# Mutating an antibody Fv against Marinobacter YcgR

Target, the c-di-GMP-binding flagellar brake protein YcgR (possibly a single domain): MQVNAGIQITDSSGETFTGTCIDLSATGMQLLVDRPMEVGATLSTRMDSADAQVAALETECEVMRCQQQDDGYLLGVNITRLAQ

Starting antibody: VH: EVQLQQSGPELVQPGASVKISCKTSGYTFTRLIIHWVKQSHGKSLEWIGGIIPLYGLASYKQSFKDKATLTVDKSSSTAYMELNSLTSEDSAVYYCATDGLLYWGQGTLVTVSA VL: DILLTQSPAILSVSPGERVSFSCRASQSVGNNLHWFQQRINGSPRLLIEYANRLLSGIPSRFSGSGSGTDFTLTINSVESEDIADYYCQQHTYYGITFGSGTKLEIK

In silico complex, binder last:
């Protein structure tokens, strides 16, 4: 599913930054971010819903791919679980 | 702990449809991803697809896109899988699983009569 | 898409022996390779996640190793309760697949 929405990303050091969620499935996401990330890196994400009455999607992910592009880095991440 | 309780065994005729339920407890339902897995007798496990209940977003293995339909009912914390146009090849045990395949239902036996 | 090949199909060993299960991926999965046990009439049980992380409550005789395409599950000293089928499983953003399985028999 194409989403093209802002997503908050927190790395394993606890640093939080913003990227764009390009697409979403039950197994993973593609994320456009402003920095490279290593394959194997773990991430937490939060994507707010446009409907304020719908909870944010919060995930635990692992980076599977990182491809440099003209306007940033395209990450392929797998969703290991949703945050509890 | 998460518990997944599946509906009971089904004996169905070829060409029919069946809808299997997977009721969850122990975690907030909208914070789960529910996966479905097929296991034919004496064979390996096959991932069918998964659903994100928060969005009702289903994703399928390509070979199951025309066979299975995944849905949820948030009010009852229940996930469903419907299998259509049943043949003997669909006779199997079907599992639901969640939290990265950590918690599994007990399985639902579907038998398509000969 | 990603094919997981397990070998051998059947392992037959005596109690107390060391046994190893092989899983090969058709393309790299990094460390996203997990191991399951399934006893007769049981649901699959996760033993090891991320190639080598032993789940809480799993006996320490179980261990995992490998990365990329070649992975191994090892039972250091087999016990009769270990009679089961063993599956490797990968989870990438492309999807989830399971290996063909290896049956462990005790002589």
């Amino acid at each position: 599913m194409q989403v093209n929405a802002g997503i908050q990303i927190t790395d394993s050091s606890g640093e939080t930054f913003t990227g764009t969620c390009i697409d979403l499935s039950a197994t993973g996401m593609q994320l456009l971010v402003d920095r490279p990330m290593e394959v194997g890196a773990t991430l937490s994400t939060r994507m707010d819903s446009a409907d304020a009455q719908v909870a944010a999607l919060e995930t635990e992910c692992e980076v599977m791919r990182c491809q440099q592009q003209d306007d940033g880095y395209l990450l392929g991440v797998n969703i290991t679980r949703l945050a509890q | 702990e998460v518990q997944l309780q599946q509906s009971g065994p089904e004996l169905v005729q070829p060409g029919a449809s069946v809808k299997i339920s997977c009721k969850t407890s122990g975690y907030t339902f909208t914070r789960l991803i529910i996966h479905w897995v097929k296991q034919s007798h004496g064979k390996s496990l096959e991932w069918i697809g998964g659903i994100i209940p928060l969005y009702g977003l289903a994703s399928y293995k390509q070979s199951f896109k025309d066979k299975a339909t995944l849905t949820v009912d948030k009010s009852s914390s229940t996930a469903y899988m419907e299998l259509n146009s049943l043949t003997s090849e669909d006779s199997a045990v079907y599992y639901c699983a969640t939290d990265g395949l950590l918690y599994w239902g007990q399985g639902t036996l579907v038998t398509v009569s000969a | 898409d990603i094919l997981l090949t397990q070998s051998p199909a059947i392992l037959s060993v005596s109690p107390g022996e060391r046994v190893s299960f092989s899983c090969r991926a058709s393309q790299s999965v990094g460390n996203n390779l997990h191991w399951f046990q399934q006893r007769i009439n049981g649901s699959p049980r996760l033993l090891i996640e991320y190639a080598n992380r032993l789940l809480s409550g799993i006996p320490s005789r179980f261990s995992g190793s490998g990365s990329g395409t070649d992975f191994t599950l090892t039972i250091n000293s087999v016990e009769s309760e270990d009679i089961a089928d063993y599956y490797c499983q990968q989870h990438t953003y492309y999807g989830i697949t399971f290996g063909s399985g290896t049956k462990l028999e005790i002589k």

Residues are numbered sequentially along each chain. At the start, heavy CDR-H2 lay against target Leu24, Ala26 and Leu57, while CDR-H1 reached Leu82 and the terminal Gln84. The light chain covered the target loop residue Thr27 and the strand residues Glu62, Met64 and Asn78 to Thr80.

All structures and binding changes were predicted by computer, and none was measured at the bench. Each candidate was built from the best design so far and compared with it.

## Heavy Arg31Val, heavy Leu32Val and light His91Asn

This variant was predicted to bind the target worse and was dropped. Heavy Val31 still touched target Gln84 but lacked the arginine's hydrogen bonds, while heavy position 32 remained peripheral. Light Asn91 kept a backbone hydrogen bond to target Asn78 but lost the histidine's bonds to the Thr27 and Ile79 backbone. Either loss could have mattered.

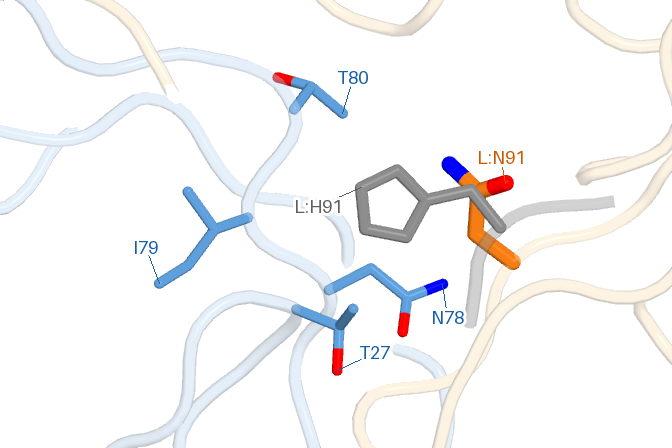
Light His91Asn beside target Thr27, Asn78, Ile79 and Thr80, with the old side chain gray, the new one orange and the target blue. Here and below, any dashes link polar atoms that lie close in one sampled model; a bond that most other predictions lack is treated as absent in the text.

## Heavy Leu54Tyr, Tyr55Met and Asp99Tyr

All told, this candidate bound more weakly in the model and was set aside. Heavy Tyr54 added a hydrogen bond to the target Ala55 backbone, but heavy Met55 lost touch with target Leu57. At heavy position 99, a salt bridge to target Arg81 gave way to simple packing. The added bond apparently could not offset the other changes.

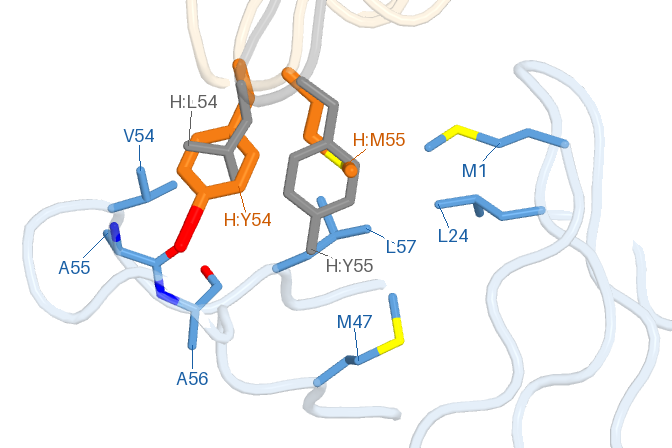
Heavy Leu54Tyr and Tyr55Met near target Leu24, Val54, Ala55 and Leu57.

## Heavy Arg31Ser and light Asn31Tyr

This variant's predicted grip was looser than before, and it was discarded. Heavy Ser31 touched target Gln84 without the arginine's hydrogen bonds. Light Asn31 had grazed target Glu62, and the tyrosine found no steady partner. Light His91 also lost its bond to the target Ile79 backbone, so the cause was unclear.

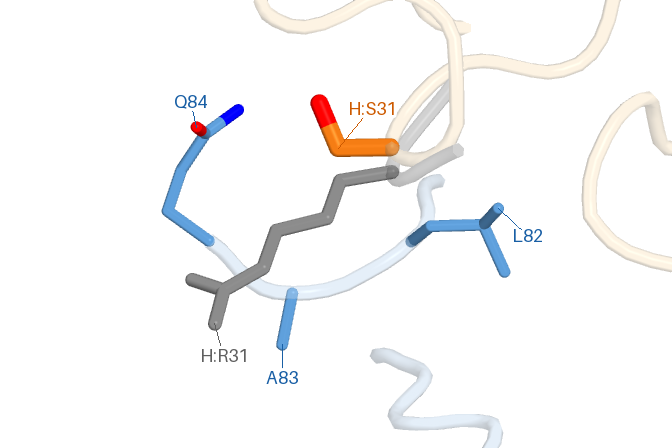
Heavy Arg31Ser beside target Leu82, Ala83 and Gln84.

## Heavy Tyr55Leu and light Thr92Asp

With these mutations, predicted binding appeared enhanced, and both were carried forward. Heavy Leu55 kept the tyrosine's contact with target Leu57 but gave up Leu24. Light Thr92 had rested on target Met64, whereas the aspartate only brushed it, along with Thr27, Arg65 and Asn78. A negative charge near Arg65 may have helped, as may new light-chain packing against target Glu62, Met64 and Asn78. Neither mutation was tested alone.

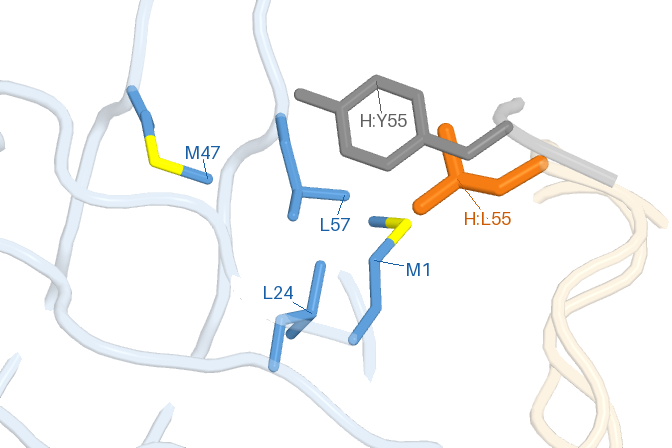
Heavy Tyr55Leu near target Met1, Leu24, Met47 and Leu57.

## Light His91Met

As far as predicted binding went, light His91Met was neutral, so the histidine stayed. Methionine could not reproduce the side-chain hydrogen bond to the target Thr27 backbone, but it lay against Thr27 and Ile79, and light Asp92 gained a backbone bond to Thr27. These changes seemed to balance.

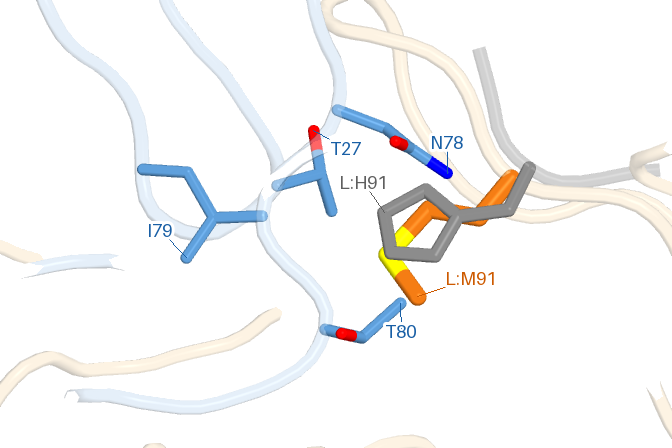
Light His91Met among target Thr27, Asn78, Ile79 and Thr80.

## Heavy Gly100Tyr and light Asn32Lys

The computed effect of this pair on binding was negative, and it was not kept. Heavy Tyr100 pressed against target Thr80, which the glycine had hardly reached. Light Lys32 retained contact with target Met64 and reached Glu62, though without a salt bridge. Light His91 lost its packing against target Asn78, so the larger side chains may have disturbed the fit.

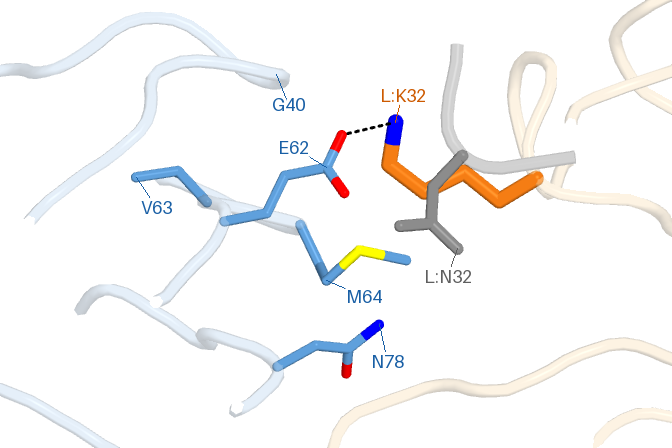
Light Asn32Lys near target Glu62, Met64 and Asn78.

## Heavy Leu54Thr and light Asp92Ser

This variant was predicted to bind worse and was dropped. Heavy Leu54, which now lay against target Leu82, became a threonine that only skimmed it. Light Ser92 removed the negative charge near target Arg65, although light Tyr94 gained a hydrogen bond to that arginine. Less hydrophobic contact or the missing charge could explain the result.

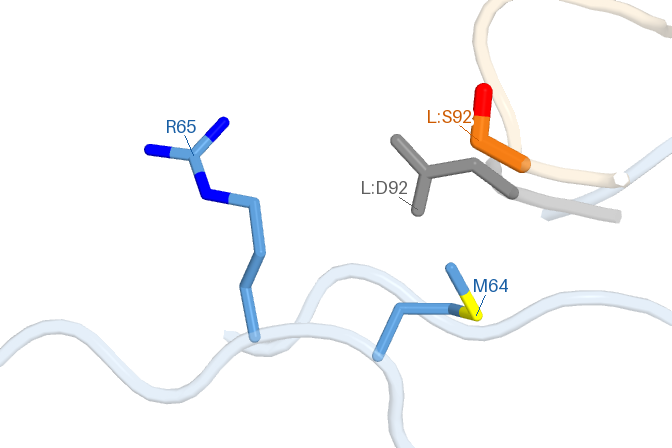
Light Asp92Ser beside target Met64 and Arg65.

## Heavy Arg31Asn

All told, the heavy Arg31Asn variant bound about the same in the model, and the arginine was retained. Asparagine gave up hydrogen bonds to target Leu82 and Gln84 and made only glancing contact with them. These bonds at the target's terminus therefore seemed to contribute little.

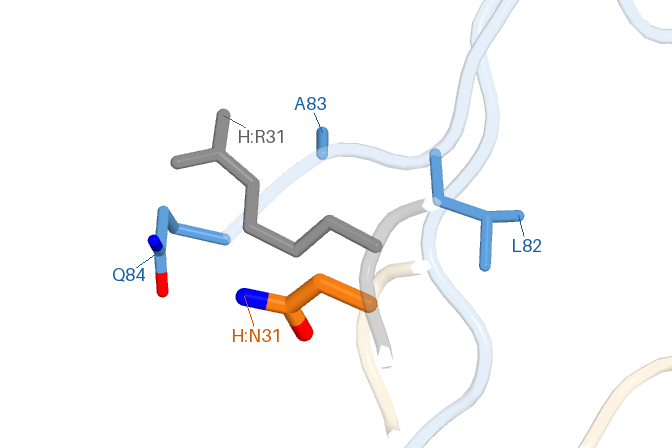
Heavy Arg31Asn beside target Leu82, Ala83 and Gln84.

## Heavy Gly50Leu, heavy Ser59Asp and light Val29Ile

This candidate's predicted grip was far looser than before, and it was discarded. No reliable bound arrangement emerged, so the new contacts could not be read. Previously, heavy Gly50 had sat close to target Ala26, heavy Ser59 had hydrogen-bonded to the Ala26 backbone, and light Val29 had grazed target Met64. Added bulk or charge beside Ala26 was a plausible but unproven cause.

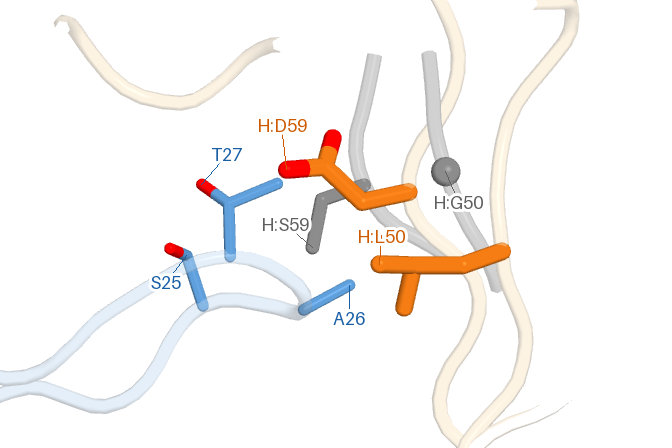
Heavy Ser59Asp and Gly50Leu beside target Ser25, Ala26 and Thr27.

## Heavy Leu57Asp

In the presence of heavy Leu57Asp, predicted binding appeared diminished, so the leucine stayed. It had covered target Met1, Leu24 and Ser25, whereas aspartate reached only Met1. A short, charged side chain probably suited this largely hydrophobic patch poorly.

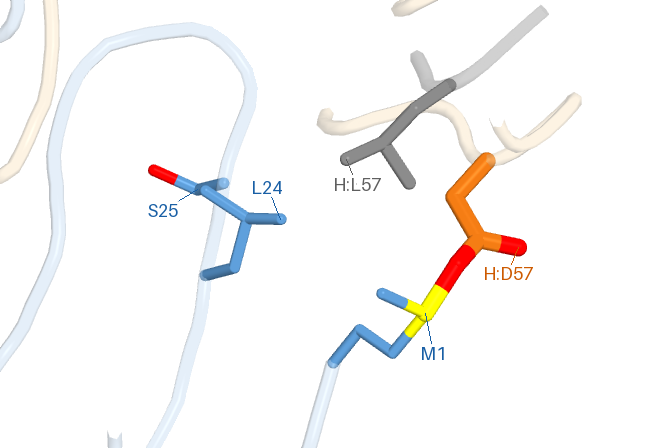
Heavy Leu57Asp beside target Met1, Leu24 and Ser25.

## Light Tyr93Glu

For predicted binding, light Tyr93Glu was beneficial, and it joined the best design so far. The tyrosine had hydrogen-bonded to target Asp23 and Gln30 and lain across Gly28 to Gln30. Glutamate gave up these contacts, kept the backbone bond to target Thr27, rested against Gly76 and Val77, and formed a salt bridge with Arg65. That charge pairing was the likeliest source of the gain.

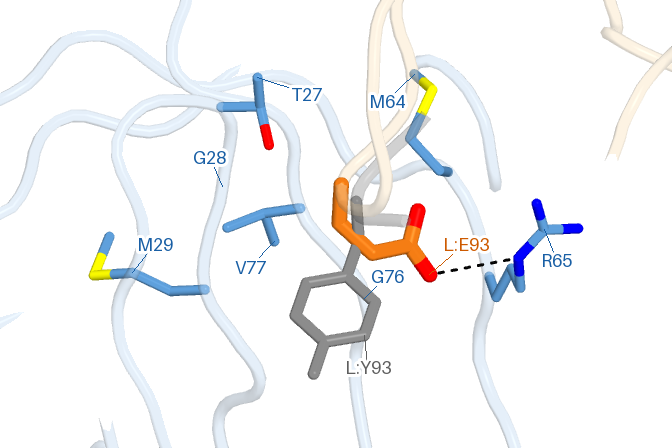
Light Tyr93Glu near target Thr27, Arg65, Gly76 and Val77.

## Heavy Arg31Leu, light Asn31Lys and light His91Met

The computed effect of these mutations on binding was positive, and all were carried forward. Heavy Arg31 by now only brushed the target's terminus, whereas leucine settled against Leu82 and Gln84. Light Lys31 lost the asparagine's faint contact with target Glu62. Light Met91 stayed against target Thr27 and Asn78 without the histidine's hydrogen bonds, while light Asp92 and Glu93 gained backbone bonds to target Thr27 and Ser25, respectively. His91Met had earlier been neutral alone, which hinted at the leucine or the combination as the cause.

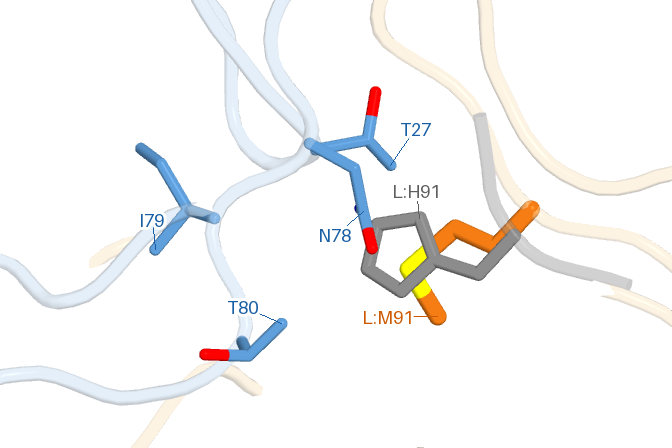
Light His91Met among target Thr27, Asn78, Ile79 and Thr80.

## Heavy Leu55Tyr and light Tyr94His

This variant was predicted to bind about as well and was not adopted. The restored heavy Tyr55 added contact with target Val54 and hydrogen bonds to the Ala55 and Leu57 backbone. Light His94 only grazed target Arg65, against which the tyrosine had rested. Gain and loss may have cancelled.

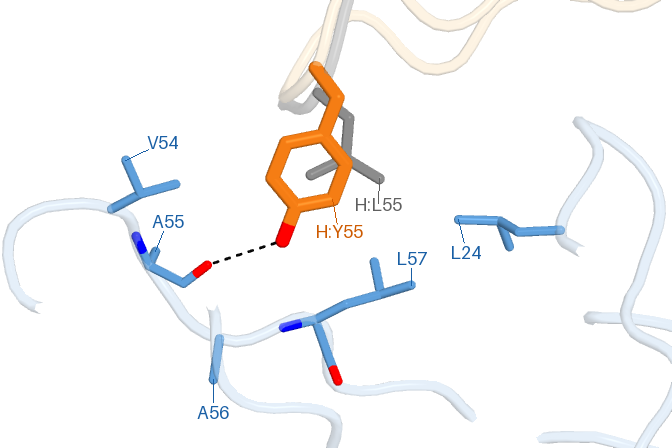
Heavy Leu55Tyr near target Val54, Ala55 and Leu57.

## Heavy Asp99Thr and light Gly30Asn

All told, this candidate bound about the same in the model, and neither mutation was kept. Heavy Asp99 no longer had a steady partner, so threonine, which skimmed target Thr80 and Arg81, had no salt bridge to break. Light Asn30 reached target Val39, which the glycine had not, to no evident benefit.

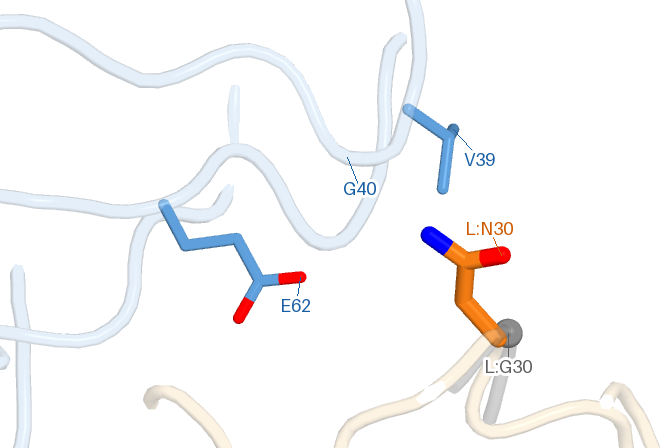
Light Gly30Asn near target Val39, Gly40 and Glu62.

## Light Asp92Tyr

The light Asp92Tyr variant's predicted grip was looser than before, so the aspartate stayed. By this stage Asp92 made a salt bridge with target Arg65 and a backbone bond to Thr27. Tyrosine lost these and kept only the contact with target Met64. As with the serine, the result suggested that this position benefited from a negative charge.

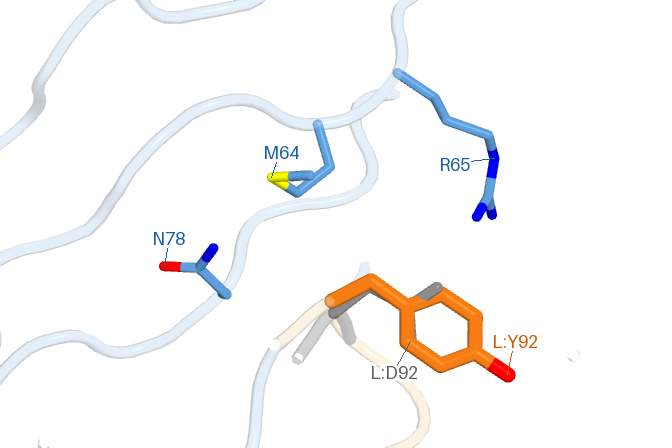
Light Asp92Tyr beside target Met64, Arg65 and Asn78.

## The final design

The best design overall carried heavy Arg31Leu and Tyr55Leu with light Asn31Lys, His91Met, Thr92Asp and Tyr93Glu. It was predicted to bind far better than the starting antibody, with a confidently modelled interface.

Final sequence: VH: EVQLQQSGPELVQPGASVKISCKTSGYTFTLLIIHWVKQSHGKSLEWIGGIIPLLGLASYKQSFKDKATLTVDKSSSTAYMELNSLTSEDSAVYYCATDGLLYWGQGTLVTVSA VL: DILLTQSPAILSVSPGERVSFSCRASQSVGKNLHWFQQRINGSPRLLIEYANRLLSGIPSRFSGSGSGTDFTLTINSVESEDIADYYCQQMDEYGITFGSGTKLEIK

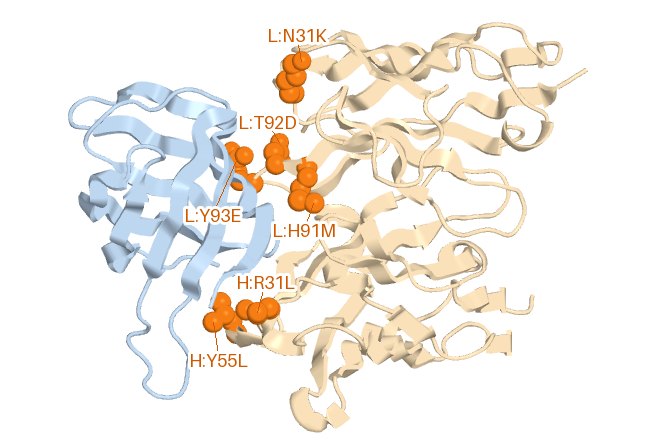
The whole final complex, with the target pale blue, the antibody pale orange and the side chains that differ from the start as orange spheres.

## What this target wants

The predictions favored acidic side chains at light 92 and 93, paired with target Arg65, over tyrosine at either position. The same loop held target Thr27 through backbone hydrogen bonds, and light 91 accepted histidine or methionine against Thr27 and Asn78.

On the heavy chain, the predictions favored a hydrophobic side chain at 57 over aspartate, covering target Met1 and Leu24. The best design also placed heavy Leu54 and Leu55 against target Ala55 and Leu57, and heavy Leu31 against target Leu82 and Gln84, though these were never isolated. Hydrogen bonds from heavy 31 to the target's terminus appeared dispensable.

Bulk or charge at heavy Gly50 and Ser59, beside target Ala26, looked the riskiest change, and larger side chains at heavy 100 and light 32 also fared poorly. Both warnings came from combined mutations.